# Competence Protein ComFB and an Antibody Fv: A Study in Molecular Recognition

The target is competence protein ComFB from Gammaproteobacteria, here possibly a single domain of the full protein: MVLRDTFMFEYEPTFSTDDLLNVSEVIVLSEIERLRQENHPDLPQTDIGLQDVAAIALNNMPPKYICSPIDKASPGEELRKEMDDLRRYARRQILKAIKRVKAHPHD

The starting antibody Fv, with heavy and light chains each numbered sequentially from their first residue: VH: QVQLQQPGAELVKPGASVKLSCKASGYSFLFFDMHWVKQRPGRGLEWIGRIEPYKDDTKYNEKFKSKATLTVDKPSSTAYMQLSSLTSEDSAVYYCARDLDGLLLRLDYWGQGTTVTVSS VL: QAVVTQESALTTSPGETVTLTCRSSTGAVTTSNGANWVQEKPDHLFTGLIGGTSNRFPGVPARFSGSLIGNKAALTITGAQTEDEAIYFCALGFDDVAVFGGGTKLTVL

Co-folded model of the target and the binder:
């Protein structure tokens, strides 16, 4: 993670975190990429702008962690339904973030 | 499968307060706004306000700002509306309704309503 | 405050197409108002039909459609059925608040 390259942390994990996944983060980044490929008119074009949108949206999302490789690869029906609801909520947060970044650009 | 359960009736005295409940099931309660709506006989519908359960964020119709207080209990997936200083003008049916989209108004599922009767 | 106006009553027949309208006192209705159409049947049974102007909720029959016509939101029932006899409310969003219309009593004879 880029933050680890710029900060001194006392302890680094020696156990594997490869299967530890925050579904909310995956959903938000995926939805922003979809809007980018669709040429959404208000979406920032720069990495800094996209990161601002992502950060605002993610800070308004509940965390949703999963650790199961089976659930990651083939979610059950209940997890899929919850992911659909979470995706809807994420889209709401992204659209709010886009409006905020447009109103208060970094430049 | 989505259900919003409200008690059928509340009989209350003028000047008292009442707390109306709306128990949600069949969906992810935290991710959808809950709206409250008042219906008096022959007078259509009045929007009272809404609450976003995850953040406890509220917005009220100015007319109801000093009358209604919206809250949620996240563990029980229950939304509440407290009505204070009751008068006969508060006698009505009160509905909770789920909003699919916090940016646009998309009230899809409604409770059956609680009839509040304010009488001495 | 905005006033939302609907026809008070409309009459149609089974198989006919009927259009209900929803007007705003503040100007033309746009997609930003997110028109929401709700059906009330006897004993206070409310069901959402259309949200976000034109998006039909799951399970709502395809004969119901939402649109903007001129400066108004519209609910069109294509091929009305006797069970469509009900009161239809529209709600319009204005920033963070919602305003309901007075409702249209639809009679199907």
């Amino acid at each position: 993670m880029v933050l680890r390259d710029t900060f001194m942390f006392e302890y680094e994990p020696t156990f594997s975190t490869d299967d530890l996944l925050n579904v909310s983060e995956v959903i938000v980044l995926s939805e922003i990429e979809r809007l980018r490929q669709e040429n959404h008119p208000d979406l920032p074009q720069t990495d800094i702008g996209l990161q601002d949108v992502a950060a605002i949206a993610l800070n308004n999302m509940p965390p949703k962690y999963i650790c199961s490789p089976i659930d990651k690869a083939s979610p059950g029906e209940e997890l899929r339904k919850e992911m659909d609801d979470l995706r809807r909520y994420a889209r709401r947060q992204i659209l709010k973030a886009i409006k905020r970044v447009k109103a208060h650009p970094h430049d | 499968q989505v259900q919003l359960q409200q008690p059928g009736a509340e009989l209350v005295k003028p000047g008292a307060s009442v707390k109306l409940s709306c128990k949600a099931s069949g969906y992810s309660f935290l991710f959808f706004d809950m709206h409250w709506v008042k219906q008096r006989p022959g007078r259509g519908l009045e929007w009272i306000g809404r609450i976003e359960p995850y953040k406890d964020d509220t917005k009220y119709n100015e007319k109801f700002k000093s009358k209604a207080t919206l809250t949620v209990d996240k563990p029980s997936s229950t939304a509440y509306m407290q009505l204070s200083s009751l008068t006969s003008e508060d006698s009505a049916v009160y509905y909770c309704a789920r909003d699919l989209d916090g940016l646009l108004l998309r009230l899809d599922y409604w409770g059956q309503g609680t009839t509040v009767t304010v009488s001495s | 405050q905005a006033v939302v106006t609907q026809e008070s009553a409309l009459t149609t027949s089974p198989g006919e197409t009927v259009t209900l309208t929803c007007r705003s006192s503040t100007g033309a209705v746009t997609t930003s108002n997110g028109a929401n159409w709700v059906q009330e049947k006897p004993d206070h049974l409310f069901t959402g039909l259309i949200g976000g102007t034109s998006n039909r909720f799951p399970g709502v029959p395809a004969r119901f459609s939402g649109s903007l016509i001129g400066n108004k939101a519209a609910l069109t029932i294509t091929g009305a059925q006797t069970e469509d006899e009900a009161i239809y409310f529209c709600a319009l969003g204005f920033d963070d608040v919602a305003v309901f219309g007075g409702g249209t009593k639809l009679t199907v004879l």

Every structure and every ranking described here is computed, not measured, so whether any of these designs really binds is unknown.

## Heavy-chain Y54→N

The first edit replaces the tyrosine at heavy-chain position 54, in CDR-H2, with the smaller, polar asparagine. The variant is predicted to rank about the same as the starting design, which remains the incumbent.

Heavy-chain Y54 rests against target M61, P62 and Y89. N54 keeps contact with Y89, adds a hydrogen bond to it, and forms another to the backbone of target N60. Heavy-chain K55 now sits near target K96, positive beside positive. The likely reading is an even trade: polar contacts replace some of the lost aromatic surface.

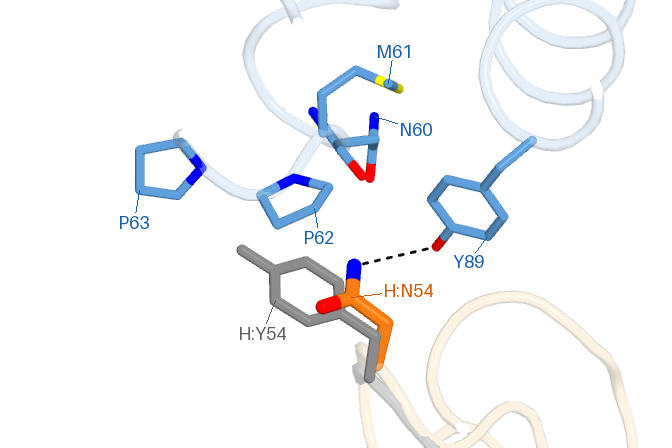
Heavy-chain Y54→N, with the old side chain in gray, the new one in orange and target residues, including N60, P62 and Y89, in blue. The close-ups each come from a single predicted structure, whose polar contacts are dashed; only those that persist from model to model count as bonds in the text.

## Heavy-chain F31→Q/Y54→H/K55→Y

This variant makes three edits: F31→Q in CDR-H1, and Y54→H and K55→Y in CDR-H2. It is predicted to rank worse, and none of the three is kept.

In the incumbent, F31 lies against target P62, D85, L86 and Y89, Y54 covers M61, P62 and Y89, and K55 hydrogen-bonds to N60 and Q93. The model finds no reliable placement for the variant, so its new contacts cannot be read. Glutamine gives up an aromatic ring and tyrosine gives up a positive charge, and either could matter, but nothing here separates the three edits.

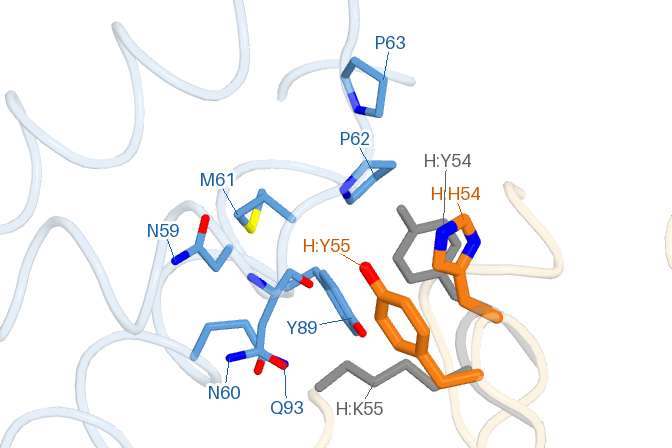
Heavy-chain Y54→H and K55→Y, laid onto the earlier design's pose, near target N60, P62, Y89 and Q93.

## Heavy-chain S28→G

At heavy-chain position 28, in CDR-H1, serine becomes glycine, which removes the side chain altogether. The predicted ranking is about the same, and the incumbent keeps its serine.

S28 touches a single target residue, D85, through hydrogen bonds from both its backbone and its side chain, along with direct contact. G28 retains only the backbone hydrogen bond. That this costs so little suggests the backbone bond supplies much of what the position offers.

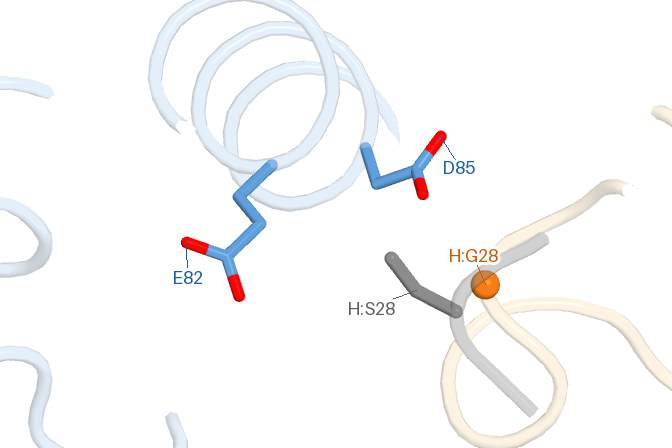
Heavy-chain S28→G beside target E82 and D85.

## Heavy-chain S28→L

The same serine is now exchanged for leucine, a larger and wholly nonpolar residue. This variant is predicted to rank far worse, and the incumbent stands.

The contacts S28 makes with target D85 have no dependable counterpart, because the model does not settle on a pose. Losing the side-chain hydrogen bond is not a sufficient explanation, since glycine loses it too. A better inference is that a bulky nonpolar group is poorly suited to a spot beside an acidic residue.

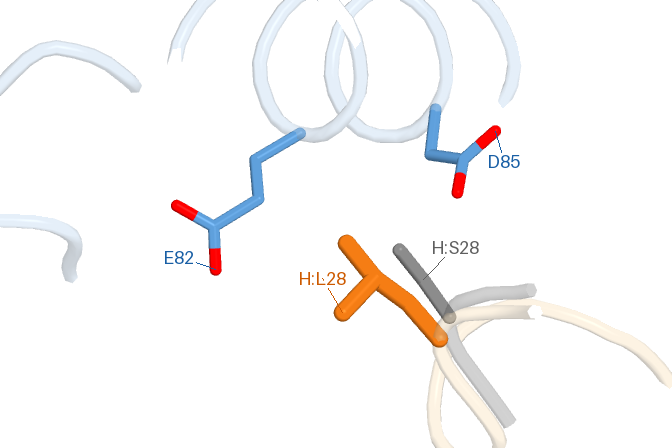
Heavy-chain S28→L beside target E82 and D85.

## Heavy-chain D33→R

Heavy-chain D33, in CDR-H1, becomes arginine, reversing the charge from negative to positive. The variant is predicted to rank worse and is set aside.

D33 forms a salt bridge with target R92. Arginine cannot do so, and would bring a second positive charge towards the first. Repulsion is the probable cause, though the variant's own placement is too uncertain to show it.

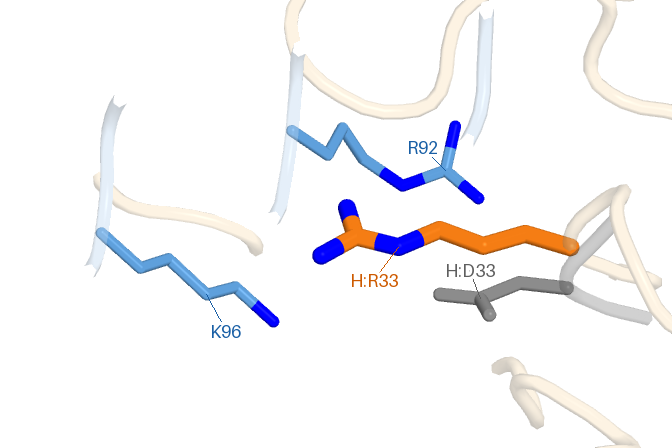
Heavy-chain D33→R near target R92 and K96.

## Heavy-chain F31→D

Phenylalanine at heavy-chain position 31, in CDR-H1, gives way to aspartate, which is smaller and negatively charged. The prediction is a worse ranking, so F31 stays in the incumbent.

F31 spreads over target P62, D85, L86 and Y89. Aspartate offers no ring to cover the nonpolar part of that patch, and it adds a negative charge near D85; both plausibly count against it. The pose is again unreliable, so no replacement contacts can be described.

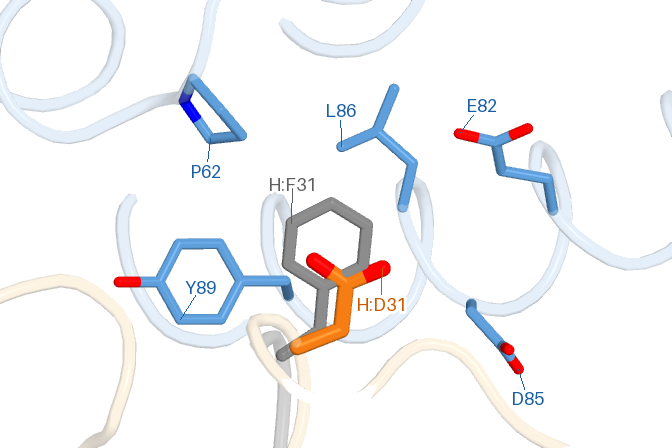
Heavy-chain F31→D, laid onto the earlier design's pose, near target P62, D85, L86 and Y89.

## Heavy-chain G102→S

In CDR-H3, heavy-chain G102 becomes serine, a small polar residue. The variant is predicted to rank worse, leaving the incumbent unchanged.

G102 makes only marginal contact with target R92, and the model gives no trustworthy position for S102. Glycine is the smallest residue, so even a modest side chain may be unwelcome here, but the contacts do not establish this.

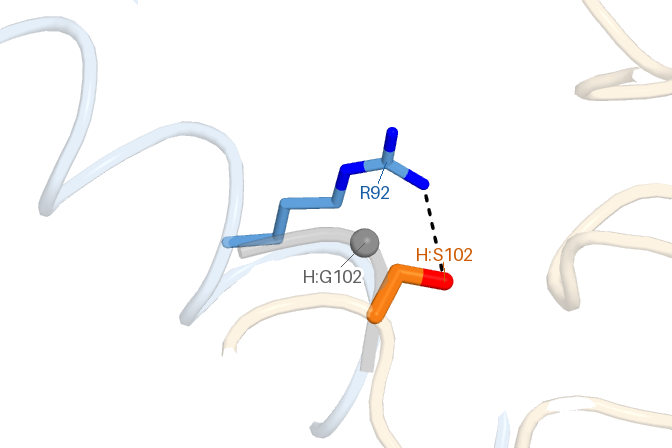
Heavy-chain G102→S near target R92.

## Heavy-chain D33→Q

Position 33 of the heavy chain is edited again, this time from aspartate to glutamine, which is polar but uncharged. The predicted ranking is worse, and D33 is retained.

Glutamine could still form hydrogen bonds, yet it cannot replace the salt bridge between D33 and target R92. Loss of the negative charge is the simplest inference, and no confident placement of Q33 is available to refine it.

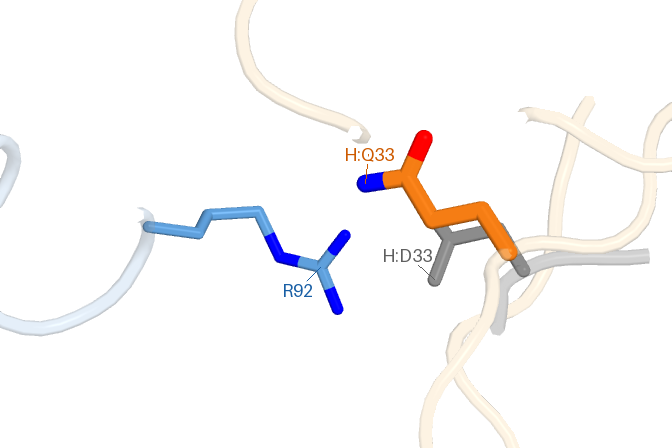
Heavy-chain D33→Q near target R92.

## Heavy-chain S28→T

Heavy-chain S28 becomes threonine, which keeps the hydroxyl and adds a methyl group. This variant is predicted to rank better and becomes the new incumbent, carrying T28 forward.

T28 preserves everything S28 does at target D85: the backbone hydrogen bond, the side-chain hydrogen bond and the direct contact. Elsewhere, heavy-chain E52 gains contact with target R92. The extra methyl may help by adding a little surface without sacrificing polarity.

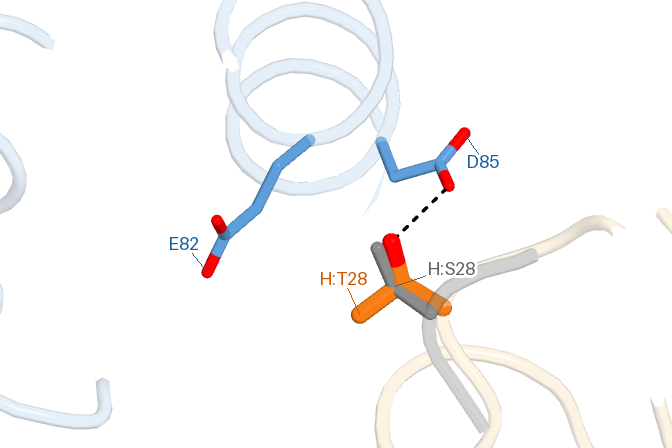
Heavy-chain S28→T beside target E82 and D85.

## Heavy-chain F32→Y

Heavy-chain F32, in CDR-H1, becomes tyrosine, keeping the ring and adding a hydroxyl. The variant is predicted to rank worse than the T28 incumbent and is not adopted.

F32 lies against target D85 and R88. Tyrosine might be expected to do much the same, but its pose is not resolved with confidence. The contacts therefore leave this result unexplained.

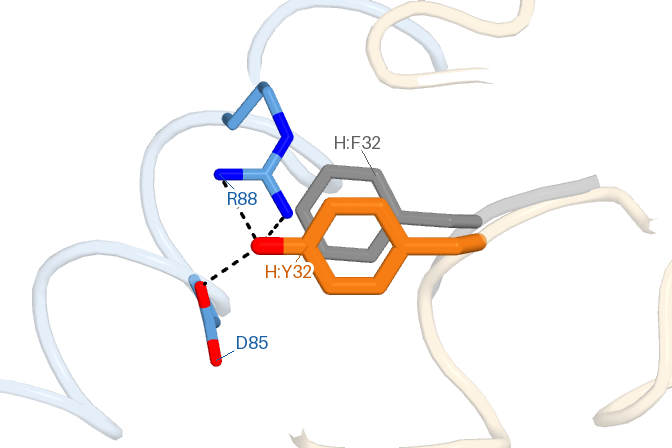
Heavy-chain F32→Y near target D85 and R88.

## Heavy-chain D33→N

Heavy-chain D33 is changed to asparagine, close to aspartate in size but without its charge. The variant is predicted to rank worse, and the aspartate stays.

Because the size barely changes, this edit is a fairly direct test of charge. D33's salt bridge with target R92 is unavailable to N33, which fits the poorer ranking, although the new side chain has no reliable placement.

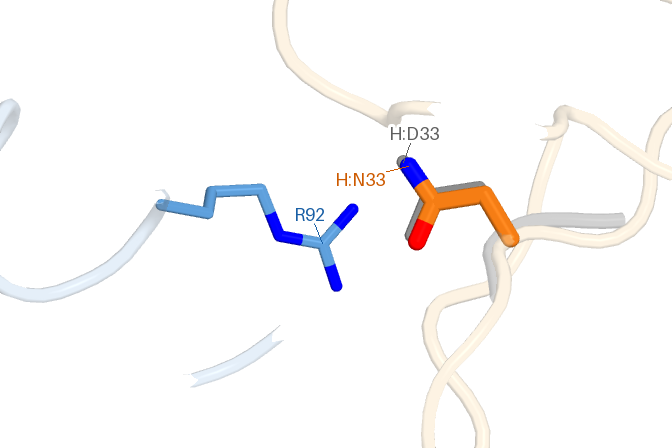
Heavy-chain D33→N near target R92.

## Heavy-chain F32→D

At heavy-chain position 32, phenylalanine is replaced by aspartate, trading a ring for a negative charge. The predicted ranking is about the same, and the incumbent keeps F32.

F32's contacts with target D85 and R88 give way to a salt bridge between D32 and R88. In exchange, heavy-chain T28 loses its backbone hydrogen bond to D85, and heavy-chain L100 loses contact with R88. The new ionic contact appears to be offset by these losses.

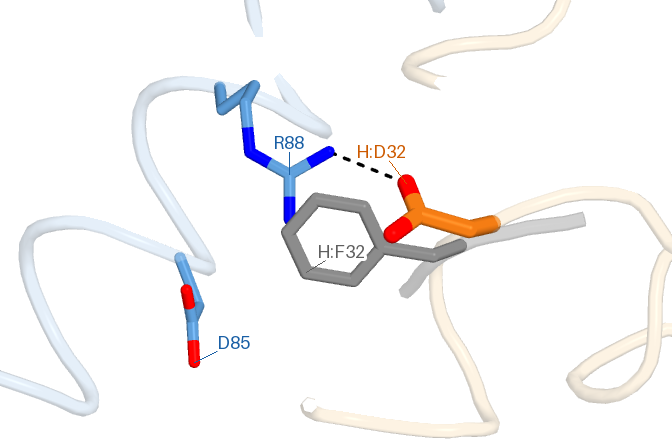
Heavy-chain F32→D near target D85 and R88.

## Heavy-chain L103→Y

Heavy-chain L103, in CDR-H3, becomes the larger, aromatic tyrosine. This is predicted to rank worse, so L103 remains.

Leucine touches target R92, L95 and K96, whereas Y103 reaches only L95. The bigger side chain thus makes fewer contacts, perhaps because it fits less well among these residues.

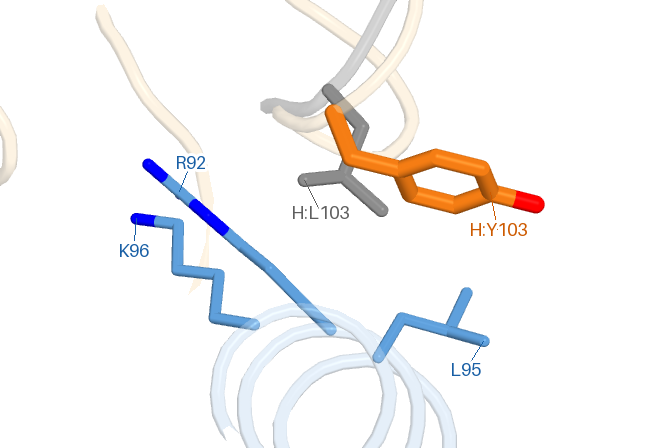
Heavy-chain L103→Y near target R92, L95 and K96.

## Heavy-chain L103→W

The same leucine is exchanged for tryptophan, larger still. The variant is predicted to rank worse, and the incumbent is unchanged.

W103 keeps contact with target L95 and K96 but loses R92. As with tyrosine, added aromatic bulk does not widen the contact, which hints that a compact nonpolar residue suits this place better.

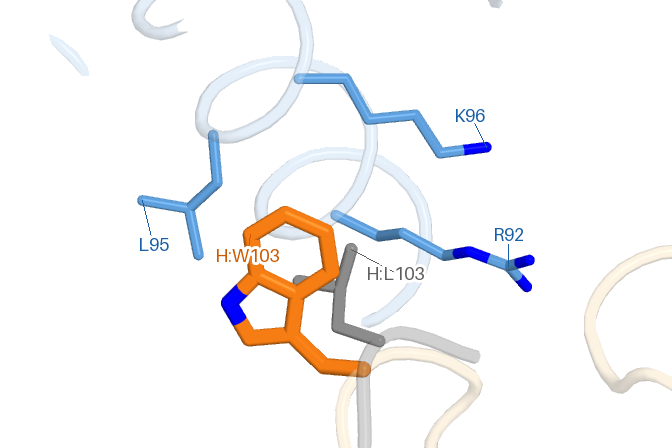
Heavy-chain L103→W near target R92, L95 and K96.

## Heavy-chain Y54→L

Heavy-chain Y54, in CDR-H2, becomes leucine, which is smaller and purely nonpolar. The variant is predicted to rank better, and L54 joins T28 in the new incumbent.

L54 still rests against target P62 and Y89, though it gives up M61. Heavy-chain K55 gains a hydrogen bond to Y89, while heavy-chain E52 loses its direct contact with R92. A compact nonpolar side chain seems to suit the P62 and Y89 surface.

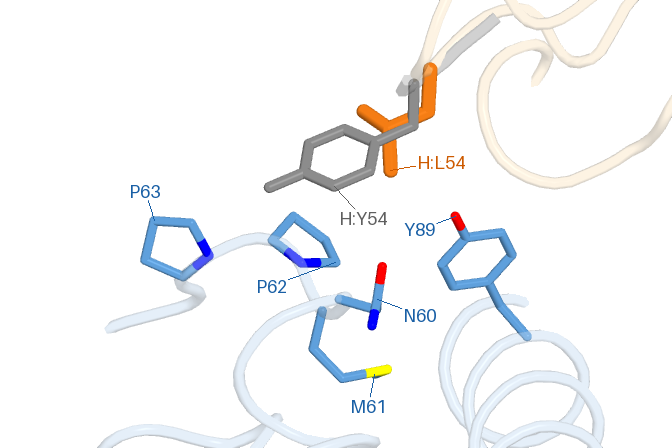
Heavy-chain Y54→L near target M61, P62 and Y89.

## Heavy-chain L30→R/F31→Y and light-chain D96→E

Three edits arrive together: L30→R and F31→Y in heavy-chain CDR-H1, and D96→E in light-chain CDR-L3. The variant is predicted to rank better, and all three are carried forward.

L30 has no lasting target contact; R30 forms a salt bridge with target E82. Y31 stays against P62, D85 and L86, loses Y89, and gains a hydrogen bond to E82. The light-chain residue touches nothing on the target before or after. The new polar contacts with acidic E82 are a plausible source of the gain, but the edits are never tested apart.

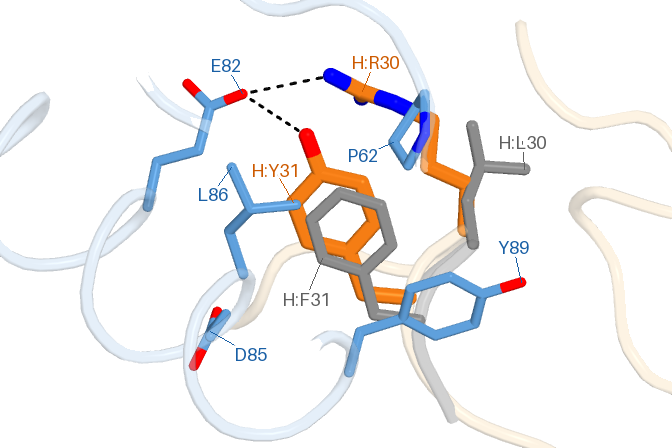
Heavy-chain L30→R and F31→Y near target E82, D85, L86 and Y89.

## Heavy-chain R106→M

Heavy-chain R106, in CDR-H3, becomes methionine, exchanging a positive charge for a nonpolar chain. The variant is predicted to rank better and becomes the incumbent.

Neither R106 nor M106 makes a steady contact with the target. The one recorded gain, heavy-chain K55 coming near target K96, sets like charges together and should not help. The contacts do not explain this improvement.

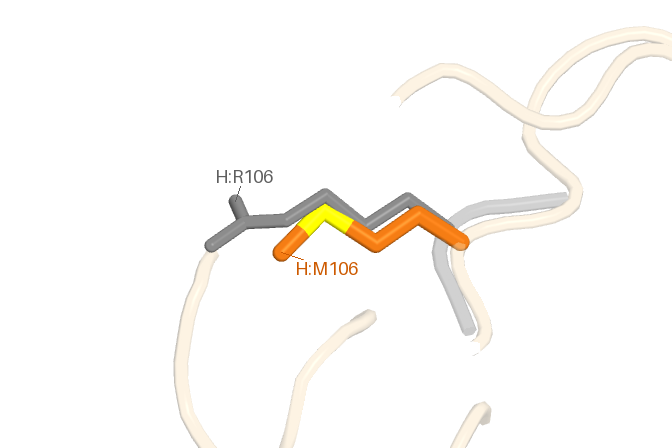
Heavy-chain R106→M, with no target residue close enough to be drawn.

## The final design

The last incumbent is the best design overall, and is predicted to rank far better than the start. It carries heavy-chain S28→T, L30→R, F31→Y, Y54→L and R106→M, with light-chain D96→E: VH: QVQLQQPGAELVKPGASVKLSCKASGYTFRYFDMHWVKQRPGRGLEWIGRIEPLKDDTKYNEKFKSKATLTVDKPSSTAYMQLSSLTSEDSAVYYCARDLDGLLLMLDYWGQGTTVTVSS VL: QAVVTQESALTTSPGETVTLTCRSSTGAVTTSNGANWVQEKPDHLFTGLIGGTSNRFPGVPARFSGSLIGNKAALTITGAQTEDEAIYFCALGFDEVAVFGGGTKLTVL

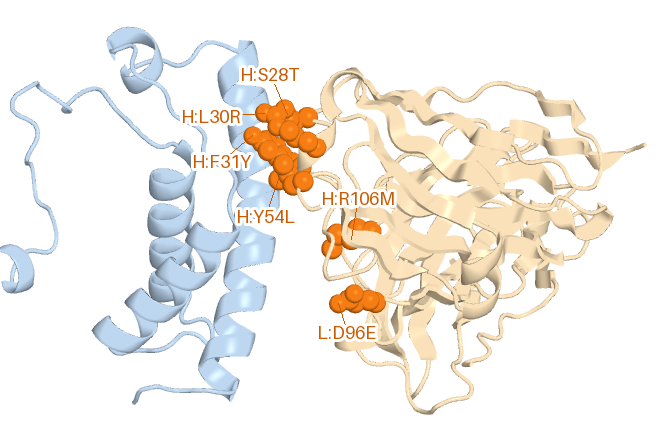
The whole final complex, with the target in pale blue, the binder in pale orange and the side chains that differ from the start as orange spheres.

## What this target wants from a binder

The modelled interface is carried by the heavy chain, and the predictions favor matching its side chains to a target surface of mixed charge and nonpolar patches.

The clearest lesson is at position 33, which faces target R92. Aspartate outranks arginine, glutamine and asparagine, so a negative charge belongs there. Heavy-chain E52 also forms a salt bridge with R92, but it is never varied.

Position 28, beside target D85, favors a small residue that can hydrogen-bond: threonine leads, serine and glycine are close to each other, and leucine should be avoided. Position 31 favors an aromatic ring. Aspartate alone fares worse there, while the evidence on glutamine and tyrosine comes from combined edits. Arginine at position 30 may help by pairing with target E82, with the same caution.

At position 54, leucine against target P62 and Y89 is preferred; asparagine merely matches tyrosine. At position 103, leucine is better than tyrosine or tryptophan, so extra bulk is best avoided. Glycine is the safer choice at 102. Position 32 is harder to read, since aspartate roughly equals phenylalanine while tyrosine falls behind. The benefit of methionine at 106 is predicted but unexplained, and is better treated as an observation than a rule.